Substitutions in a nanobody against YwnH

Target, the putative phosphinothricin acetyltransferase YwnH: MDKIIIRPMTPEDWGAVSRIYVEGIATEYATFQTECPPYTAWDASHTKECRLVILSGGVLAGWCALHRVDPRWCYRGVAEVSIYVGEQFRGHGLGFRLLSALCAAAEKAGYWTLQSTVLQDNVASRALHTKCGFRLVGRRERIARDCHGRWLDTYLMERRAAADEPEGFKKL

Starting nanobody, numbered sequentially along the chain: QLQLVESGGGLVQAGGSMRLSCAASGSLGTYVVGWHRQAPGKQRELVAAVAGDVTIYDDSVKGRFTISRDNTKNTVYLQMNSLKVEDTAVYYCARPSGARPGSRYWGQGTQVTVSS

Folding the sequences together gives this model.
Amino acid sequence: MDKIIIRPMTPEDWGAVSRIYVEGIATEYATFQTECPPYTAWDASHTKECRLVILSGGVLAGWCALHRVDPRWCYRGVAEVSIYVGEQFRGHGLGFRLLSALCAAAEKAGYWTLQSTVLQDNVASRALHTKCGFRLVGRRERIARDCHGRWLDTYLMERRAAADEPEGFKKL
Amino acid sequence: QLQLVESGGGLVQAGGSMRLSCAASGSLGTYVVGWHRQAPGKQRELVAAVAGDVTIYDDSVKGRFTISRDNTKNTVYLQMNSLKVEDTAVYYCARPSGARPGSRYWGQGTQVTVSS
Repeated sequence: MDKIIIRPMTPEDWGAVSRIYVEGIATEYATFQTECPPYTAWDASHTKECRLVILSGGVLAGWCALHRVDPRWCYRGVAEVSIYVGEQFRGHGLGFRLLSALCAAAEKAGYWTLQSTVLQDNVASRALHTKCGFRLVGRRERIARDCHGRWLDTYLMERRAAADEPEGFKKL
Repeated sequence: QLQLVESGGGLVQAGGSMRLSCAASGSLGTYVVGWHRQAPGKQRELVAAVAGDVTIYDDSVKGRFTISRDNTKNTVYLQMNSLKVEDTAVYYCARPSGARPGSRYWGQGTQVTVSS
């Protein structure tokens, strides 16, 4: 494995980010995503902070970002994770490194809870989240149904920041 | 319910070219649309995908295959050049349904056979 760098995402990364996003949508079982939006729409729907990319040997290998889960003020510190690793880079621990960095960045930014919805058939994603300290909140039985008539469960997973008031809490 | 119909497959000699079409019964919009293939005895695999201006390709076909779409015709194309015997497969197009996680509309497939 080549040199690994994790850094903030820039708008110039969008070419590589969007290619990984499209790959993830096209190949992943049990994904909610169906479209890759233009950058302006993606940018508007994700928090400005906590956008990270992971590079392997100078090649952008994965990305992550946050979006708010509820517009009410009392939930402002709760965000949902988006994390994608390019197919050729999977199975090398990059997802763990990236998600761990995201958790640290989110706590520093003031997010007190991160959420992730993990589809039943996505065993790797569930394992990744567990390894990064997410707890299983619950299994939502038969909450989704695919176009073949199969019922799907989802797992709601959450990670609580260690501090009651994370460093960036007041910035939110 | 959206229907996807592949066409353009057939027999071609190695080194040749072929263009596959995937006609949709409704809008493809901004959805990610993929071409997949399944060779005999193998699992179905993604070959190429397109969403807006973004295209991706499996390493085995980069430089030889080009995916494109014409939203005015609700059609996605796969231009296949420099075909190899290893490209022999049933080719399917797919689009996420948008209704359920992981669900996709699939076509019935079109056979591509590359002879040496």

Nothing here is measured experimentally; all structures and binding effects are computational predictions.

Candidate 1. With G98M and R100G in the binder's CDR3, predicted recognition of the target is intact. Position 98 only grazes target T34 with either residue. Removing the arginine gives up packing against target D146, but binder A99 takes over that contact, which may compensate. The starting design remains the template, the best design so far and the basis for the next candidate.

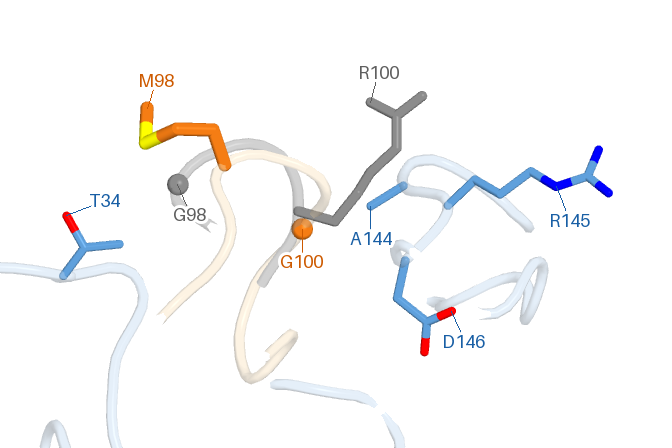
G98M and R100G near target T34, R145 and D146, with old side chains gray, new ones orange and target residues blue. These views use one predicted model apiece and draw its polar contacts as dashes; the text follows the consensus of the predictions, so the two can differ.

Candidate 2. Engagement of the target by the A49I variant is predicted to wane. This CDR2 alanine lies just within reach of target helix residues V22 and A26. Isoleucine yields no reliable model of the complex, perhaps because its branched side chain needs more room than is available.

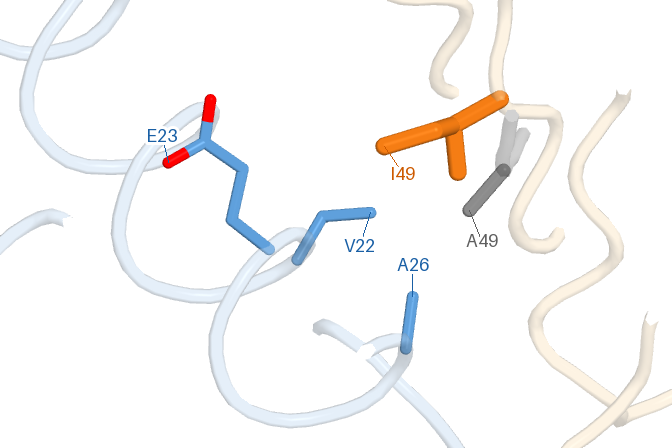
A49I beside target V22, E23 and A26.

Candidate 3. With V54Q in CDR2, binding is expected to decrease relative to the template. Valine rests against S18, R19 and V22 on the target helix, whereas the glutamine variant cannot be placed with confidence. A compact nonpolar group probably suits this patch better than a flexible amide that needs hydrogen-bond partners.

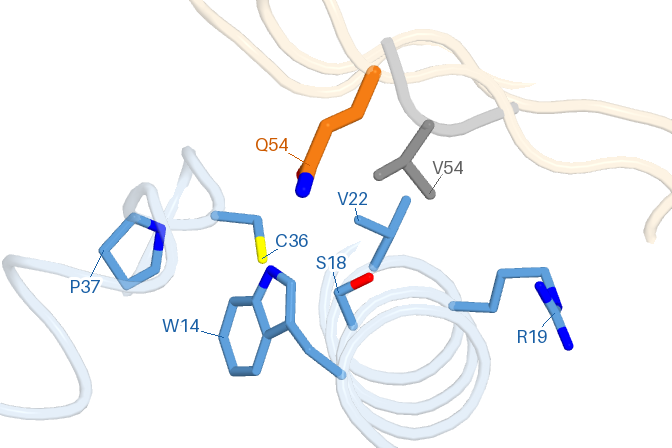
V54Q with target S18, R19 and V22.

Candidate 4. Following I56W in CDR2, the binder is predicted to hold the target less tightly. Isoleucine lies against target R19, V22 and E23. No dependable bound arrangement emerges with tryptophan, suggesting that its broad ring is hard to fit against the helix.

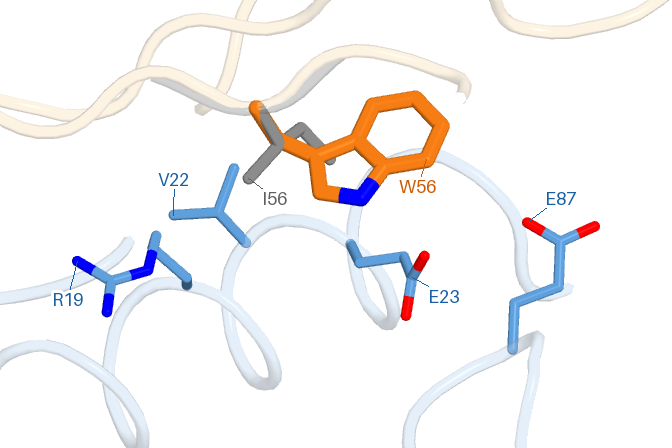
I56W, overlaid on the earlier design's pose, near target R19, V22 and E23.

Candidate 5. Relative to the template, T30S and R104S make a better predicted binder. In CDR1, S30 keeps threonine's hydrogen bond to target E35 without the packing. In CDR3, arginine's hydrogen bonds to the backbone of target I25, A26 and E28 give way to a serine hydrogen bond with E28. Binder P96, S97 and A99 gain packing against target I25, C147 and D146, respectively. The shorter side chain may let CDR3 settle closer, but neither substitution is tested alone. Both enter the template.

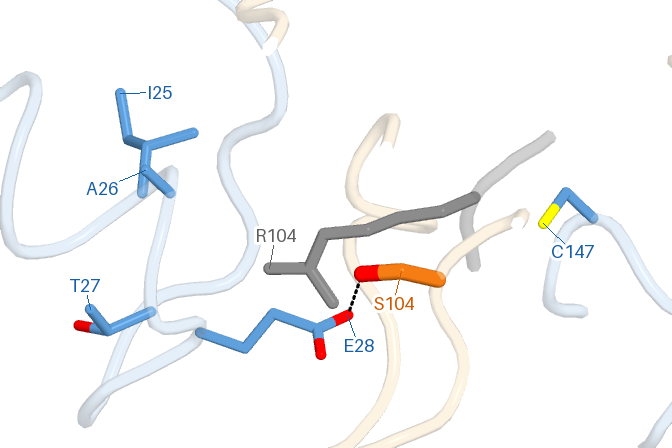
R104S beside target I25, A26 and E28.

Candidate 6. The R100P variant's predicted affinity increases. In the template, this CDR3 arginine forms a salt bridge with target D121 and touches target L152, but it also sits near the positive charge of target R150. Proline instead packs against target L119, and binder Q1 gains a hydrogen bond to the backbone of target C147. Less repulsion and a stiffer loop may outweigh the lost salt bridge. R100P is carried forward.

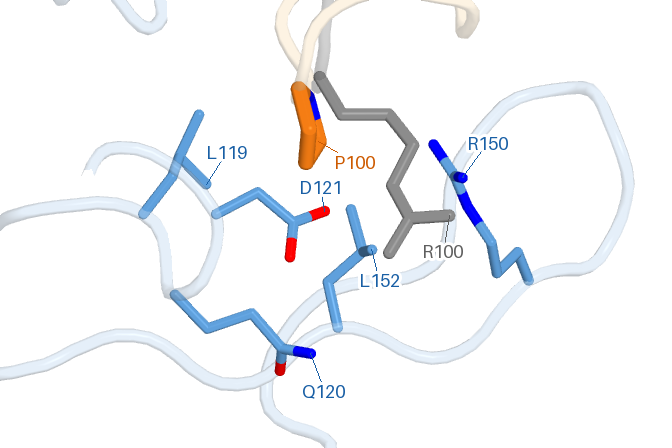
R100P among target L119, D121, R150 and L152.

Candidate 7. In the variant with V32M and I56D, predicted recognition is far poorer. V32 in CDR1 nestles against target I25, A26, T34 and E35, and its backbone hydrogen-bonds to that of T34. The variant has no trustworthy pose. Methionine may crowd this site, while aspartate would replace nonpolar packing with a negative charge near target E23. Either could be responsible.

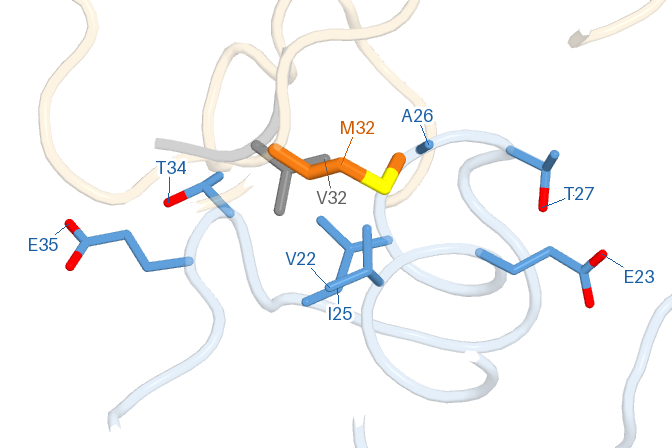
V32M, overlaid on the earlier design's pose, among target I25, A26, T34 and E35.

Candidate 8. With I56V and A99G, engagement of the target is predicted to intensify. Valine keeps the packing against target R19 and V22 but lets go of E23. In CDR3, glycine trades packing against target D146 for light contact with target E28, T31, D146 and L152. Among other shifts, binder V32 reaches target V22, and binder S97 exchanges packing for a backbone hydrogen bond with target C147. Smaller residues may permit a closer fit, although their separate contributions are unknown. Both join the template.

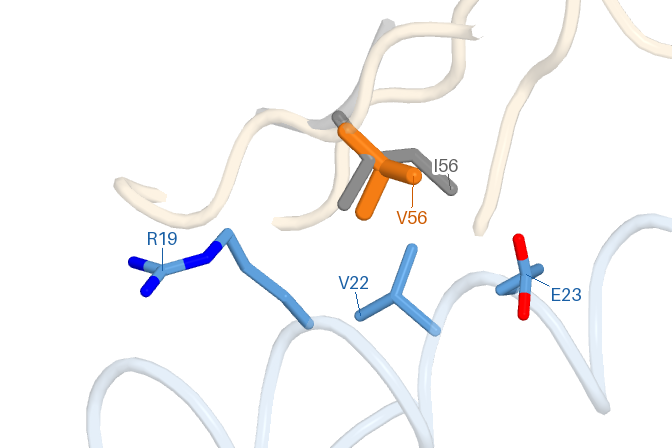
I56V beside target R19, V22 and E23.

Candidate 9. Once S97H and P101W are made in CDR3, binding is expected to fall far below the template's. Histidine packs against target D146 and C147 in place of serine's backbone hydrogen bond to C147. Tryptophan meets target Y29, where proline only brushes target E28. Meanwhile, binder G102 and S103 lose hydrogen bonds to target E28, and the added packing apparently cannot repay these polar losses.

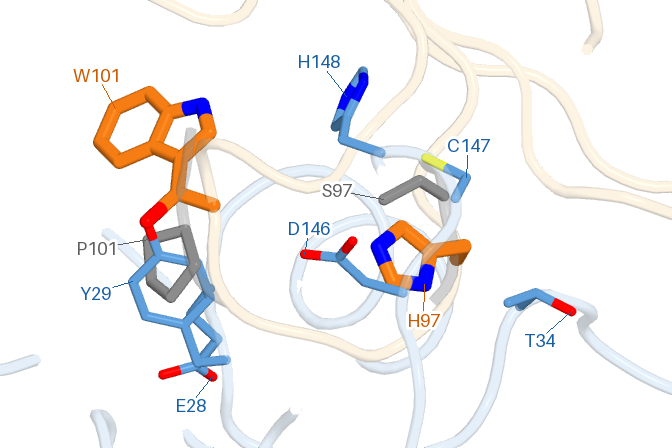
S97H and P101W with target E28, Y29, D146 and C147.

Candidate 10. Following P101D and S103Q, the modelled binder holds the target less tightly. Aspartate brings its negative charge close to target D121. Glutamine keeps the backbone hydrogen bond to target H148 and leans on target R150, but gives up serine's bonding to target E28. Repulsion, lost bonding or both could explain the decline.

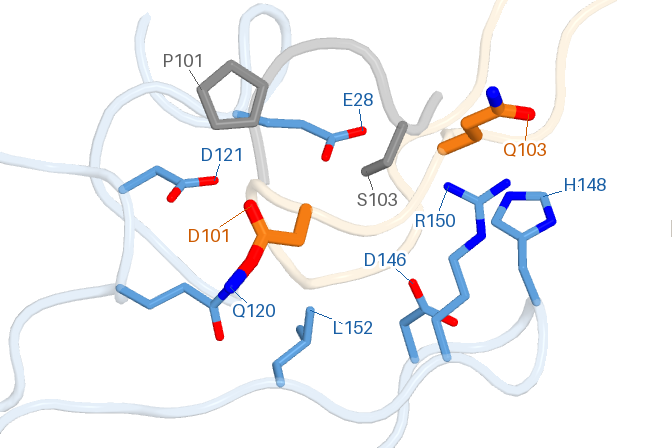
P101D and S103Q near target E28, D121, H148 and R150.

Candidate 11. Relative to the template, A51G in CDR2 makes a better predicted binder. Alanine packs against target V22, whereas glycine hardly reaches it, so the contacts alone do not explain the gain. Glycine's backbone freedom may help the loop sit comfortably. A51G is kept.

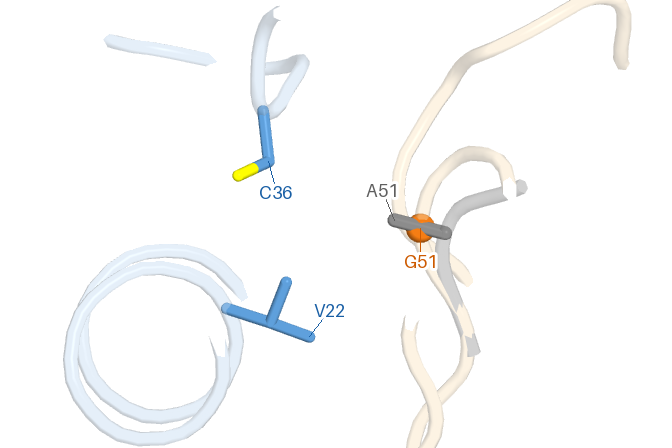
A51G beside target V22 and C36.

Candidate 12. The S103Y variant's computed affinity decreases. Tyrosine retains the backbone hydrogen bond to target H148 and adds packing against target R150, but loses the hydrogen bond to target E28. Binder S97 also loses its backbone bond to target C147. This resembles the glutamine in candidate 10, suggesting that contact with R150 is a poor exchange for bonding to E28.

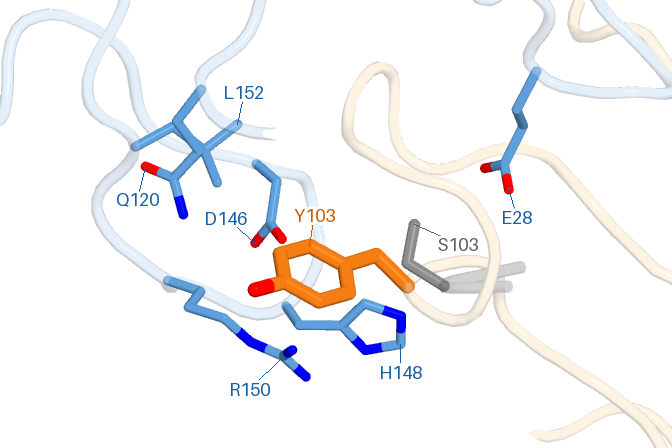
S103Y with target E28, H148 and R150.

Candidate 13. With G98M alone, predicted recognition is far poorer. Glycine skims target F32, T34, D146 and L152. Methionine packs against F32, while binder G102, S103 and S104 each lose hydrogen bonding to target E28. The same substitution is tolerated alongside R100G in candidate 1, so its cost probably depends on the surrounding loop, which may now have little room to spare.

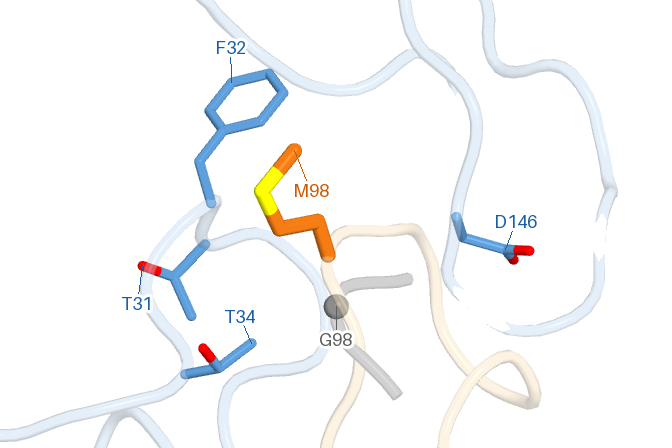
G98M among target T31, F32, T34 and D146.

Candidate 14. Engagement by the Y105G variant is predicted to wane sharply. This CDR3 tyrosine lies against target loop residues C147 and H148 and hydrogen-bonds to the backbone of C147. Glycine offers neither ring nor hydroxyl, and no convincing complex emerges, which suggests that the tyrosine is an anchor.

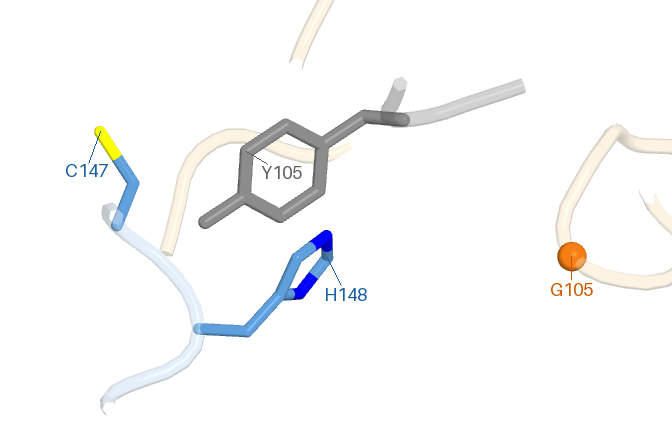
Y105G, overlaid on the earlier design's pose, beside target C147 and H148.

Candidate 15. With G51V, binding is expected to decrease greatly relative to the template. Valine restores packing against target V22, which glycine scarcely touches. Alanine makes that contact too and also trails glycine, so a side chain here may cost more in loop fit than it returns in packing.

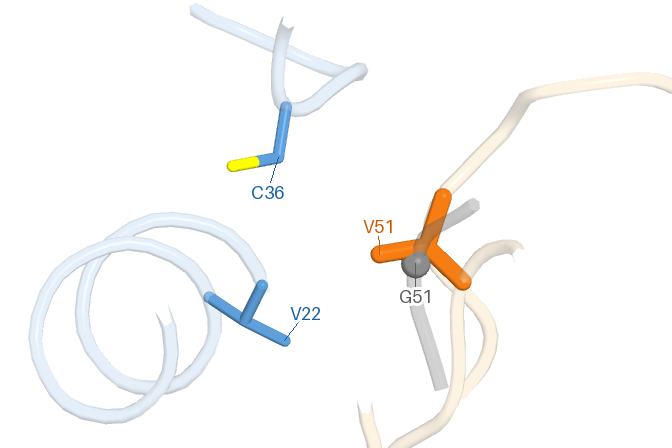
G51V beside target V22 and C36.

Candidate 16. Following S103D and Y105W, the binder is predicted to bind less tightly. Aspartate loses serine's hydrogen bonds to target E28 and H148 and sits near the like charge of target D146. Tryptophan still packs against target C147, but lacks tyrosine's hydrogen bond and its contact with H148. Both substitutions remove plausible supports, so neither can be singled out.

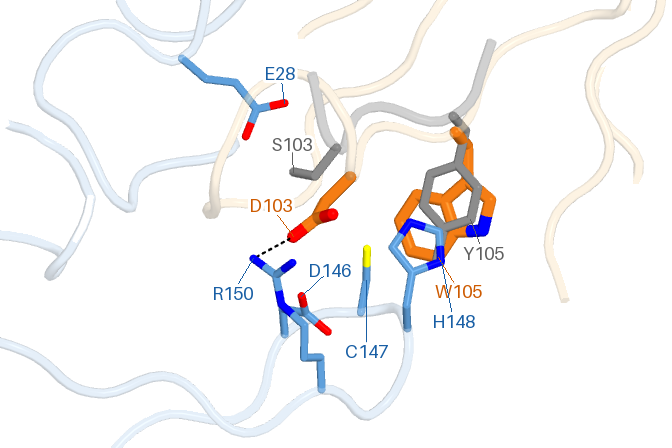
S103D and Y105W with target E28, D146, C147 and H148.

Candidate 17. Relative to the template, G51F makes a poorer predicted binder. Where glycine grazes target V22, phenylalanine reaches target E35 and C36. Hydrogen bonds from binder S30 to target E35 and from binder S103 to target E28 disappear. The penalty is smaller than valine's, so shape probably matters as well as size, with branching next to the backbone perhaps especially awkward.

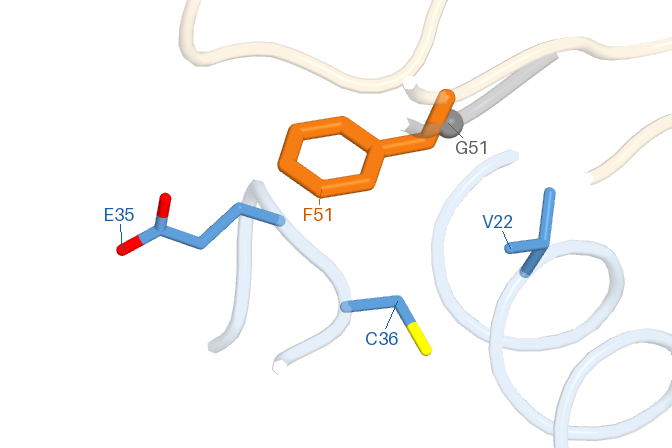
G51F near target V22, E35 and C36.

Candidate 18. The T55L variant's predicted affinity decreases steeply. This CDR2 threonine only brushes target R19, and leucine makes no consistent target contact. The contacts do not account for so large a loss, though threonine may help maintain the shape of CDR2.

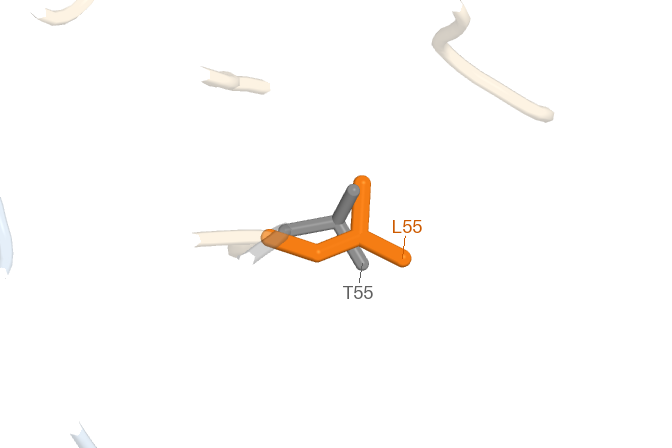
T55L, with the old binder overlaid on the new pose and no target residue close enough to draw.

The best design overall is candidate 11, which carries T30S, A51G, I56V, A99G, R100P and R104S. It has a confidently modelled interface and is predicted to bind far better than the starting nanobody.

Its sequence: QLQLVESGGGLVQAGGSMRLSCAASGSLGSYVVGWHRQAPGKQRELVAAVGGDVTVYDDSVKGRFTISRDNTKNTVYLQMNSLKVEDTAVYYCARPSGGPPGSSYWGQGTQVTVSS

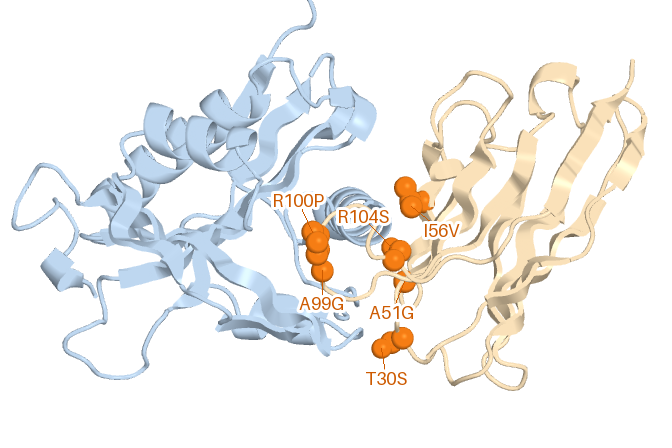
The whole final complex, with the target pale blue, the binder pale orange and side chains that differ from the start as orange spheres.

Against the target helix from S18 to T27, the predictions favor compact nonpolar side chains. Binder V32, V54 and V56 cover this surface, helped by framework L46 and CDR3 P96. Nearby, the preferred binder residues are alanine at 49, glycine at 51 and threonine at 55, even though they make little contact. CDR1 also holds a target loop: binder S30 hydrogen-bonds to target E35, while binder Y31 and the V32 backbone engage target T34.

In CDR3, the predictions favor small residues that preserve hydrogen bonding. Binder G102, S103 and S104 gather around target E28, while binder S97 and the aromatic, hydroxyl-bearing Y105 hold target C147 and H148. The preferred loop has proline at 100 and glycines at 98 and 99, although G99 is introduced only in a pair.

The predictions argue against added bulk at binder positions 49, 51, 56 and 103, and at 98 in the final loop. They also disfavor a long polar side chain at 54, leucine at 55 and removal of the tyrosine at 105. More tentatively, the paired substitutions warn against placing acidic residues near target E23, D121 or D146. New packing is generally not favored on this target when it displaces the hydrogen bonds to its E28 and C147.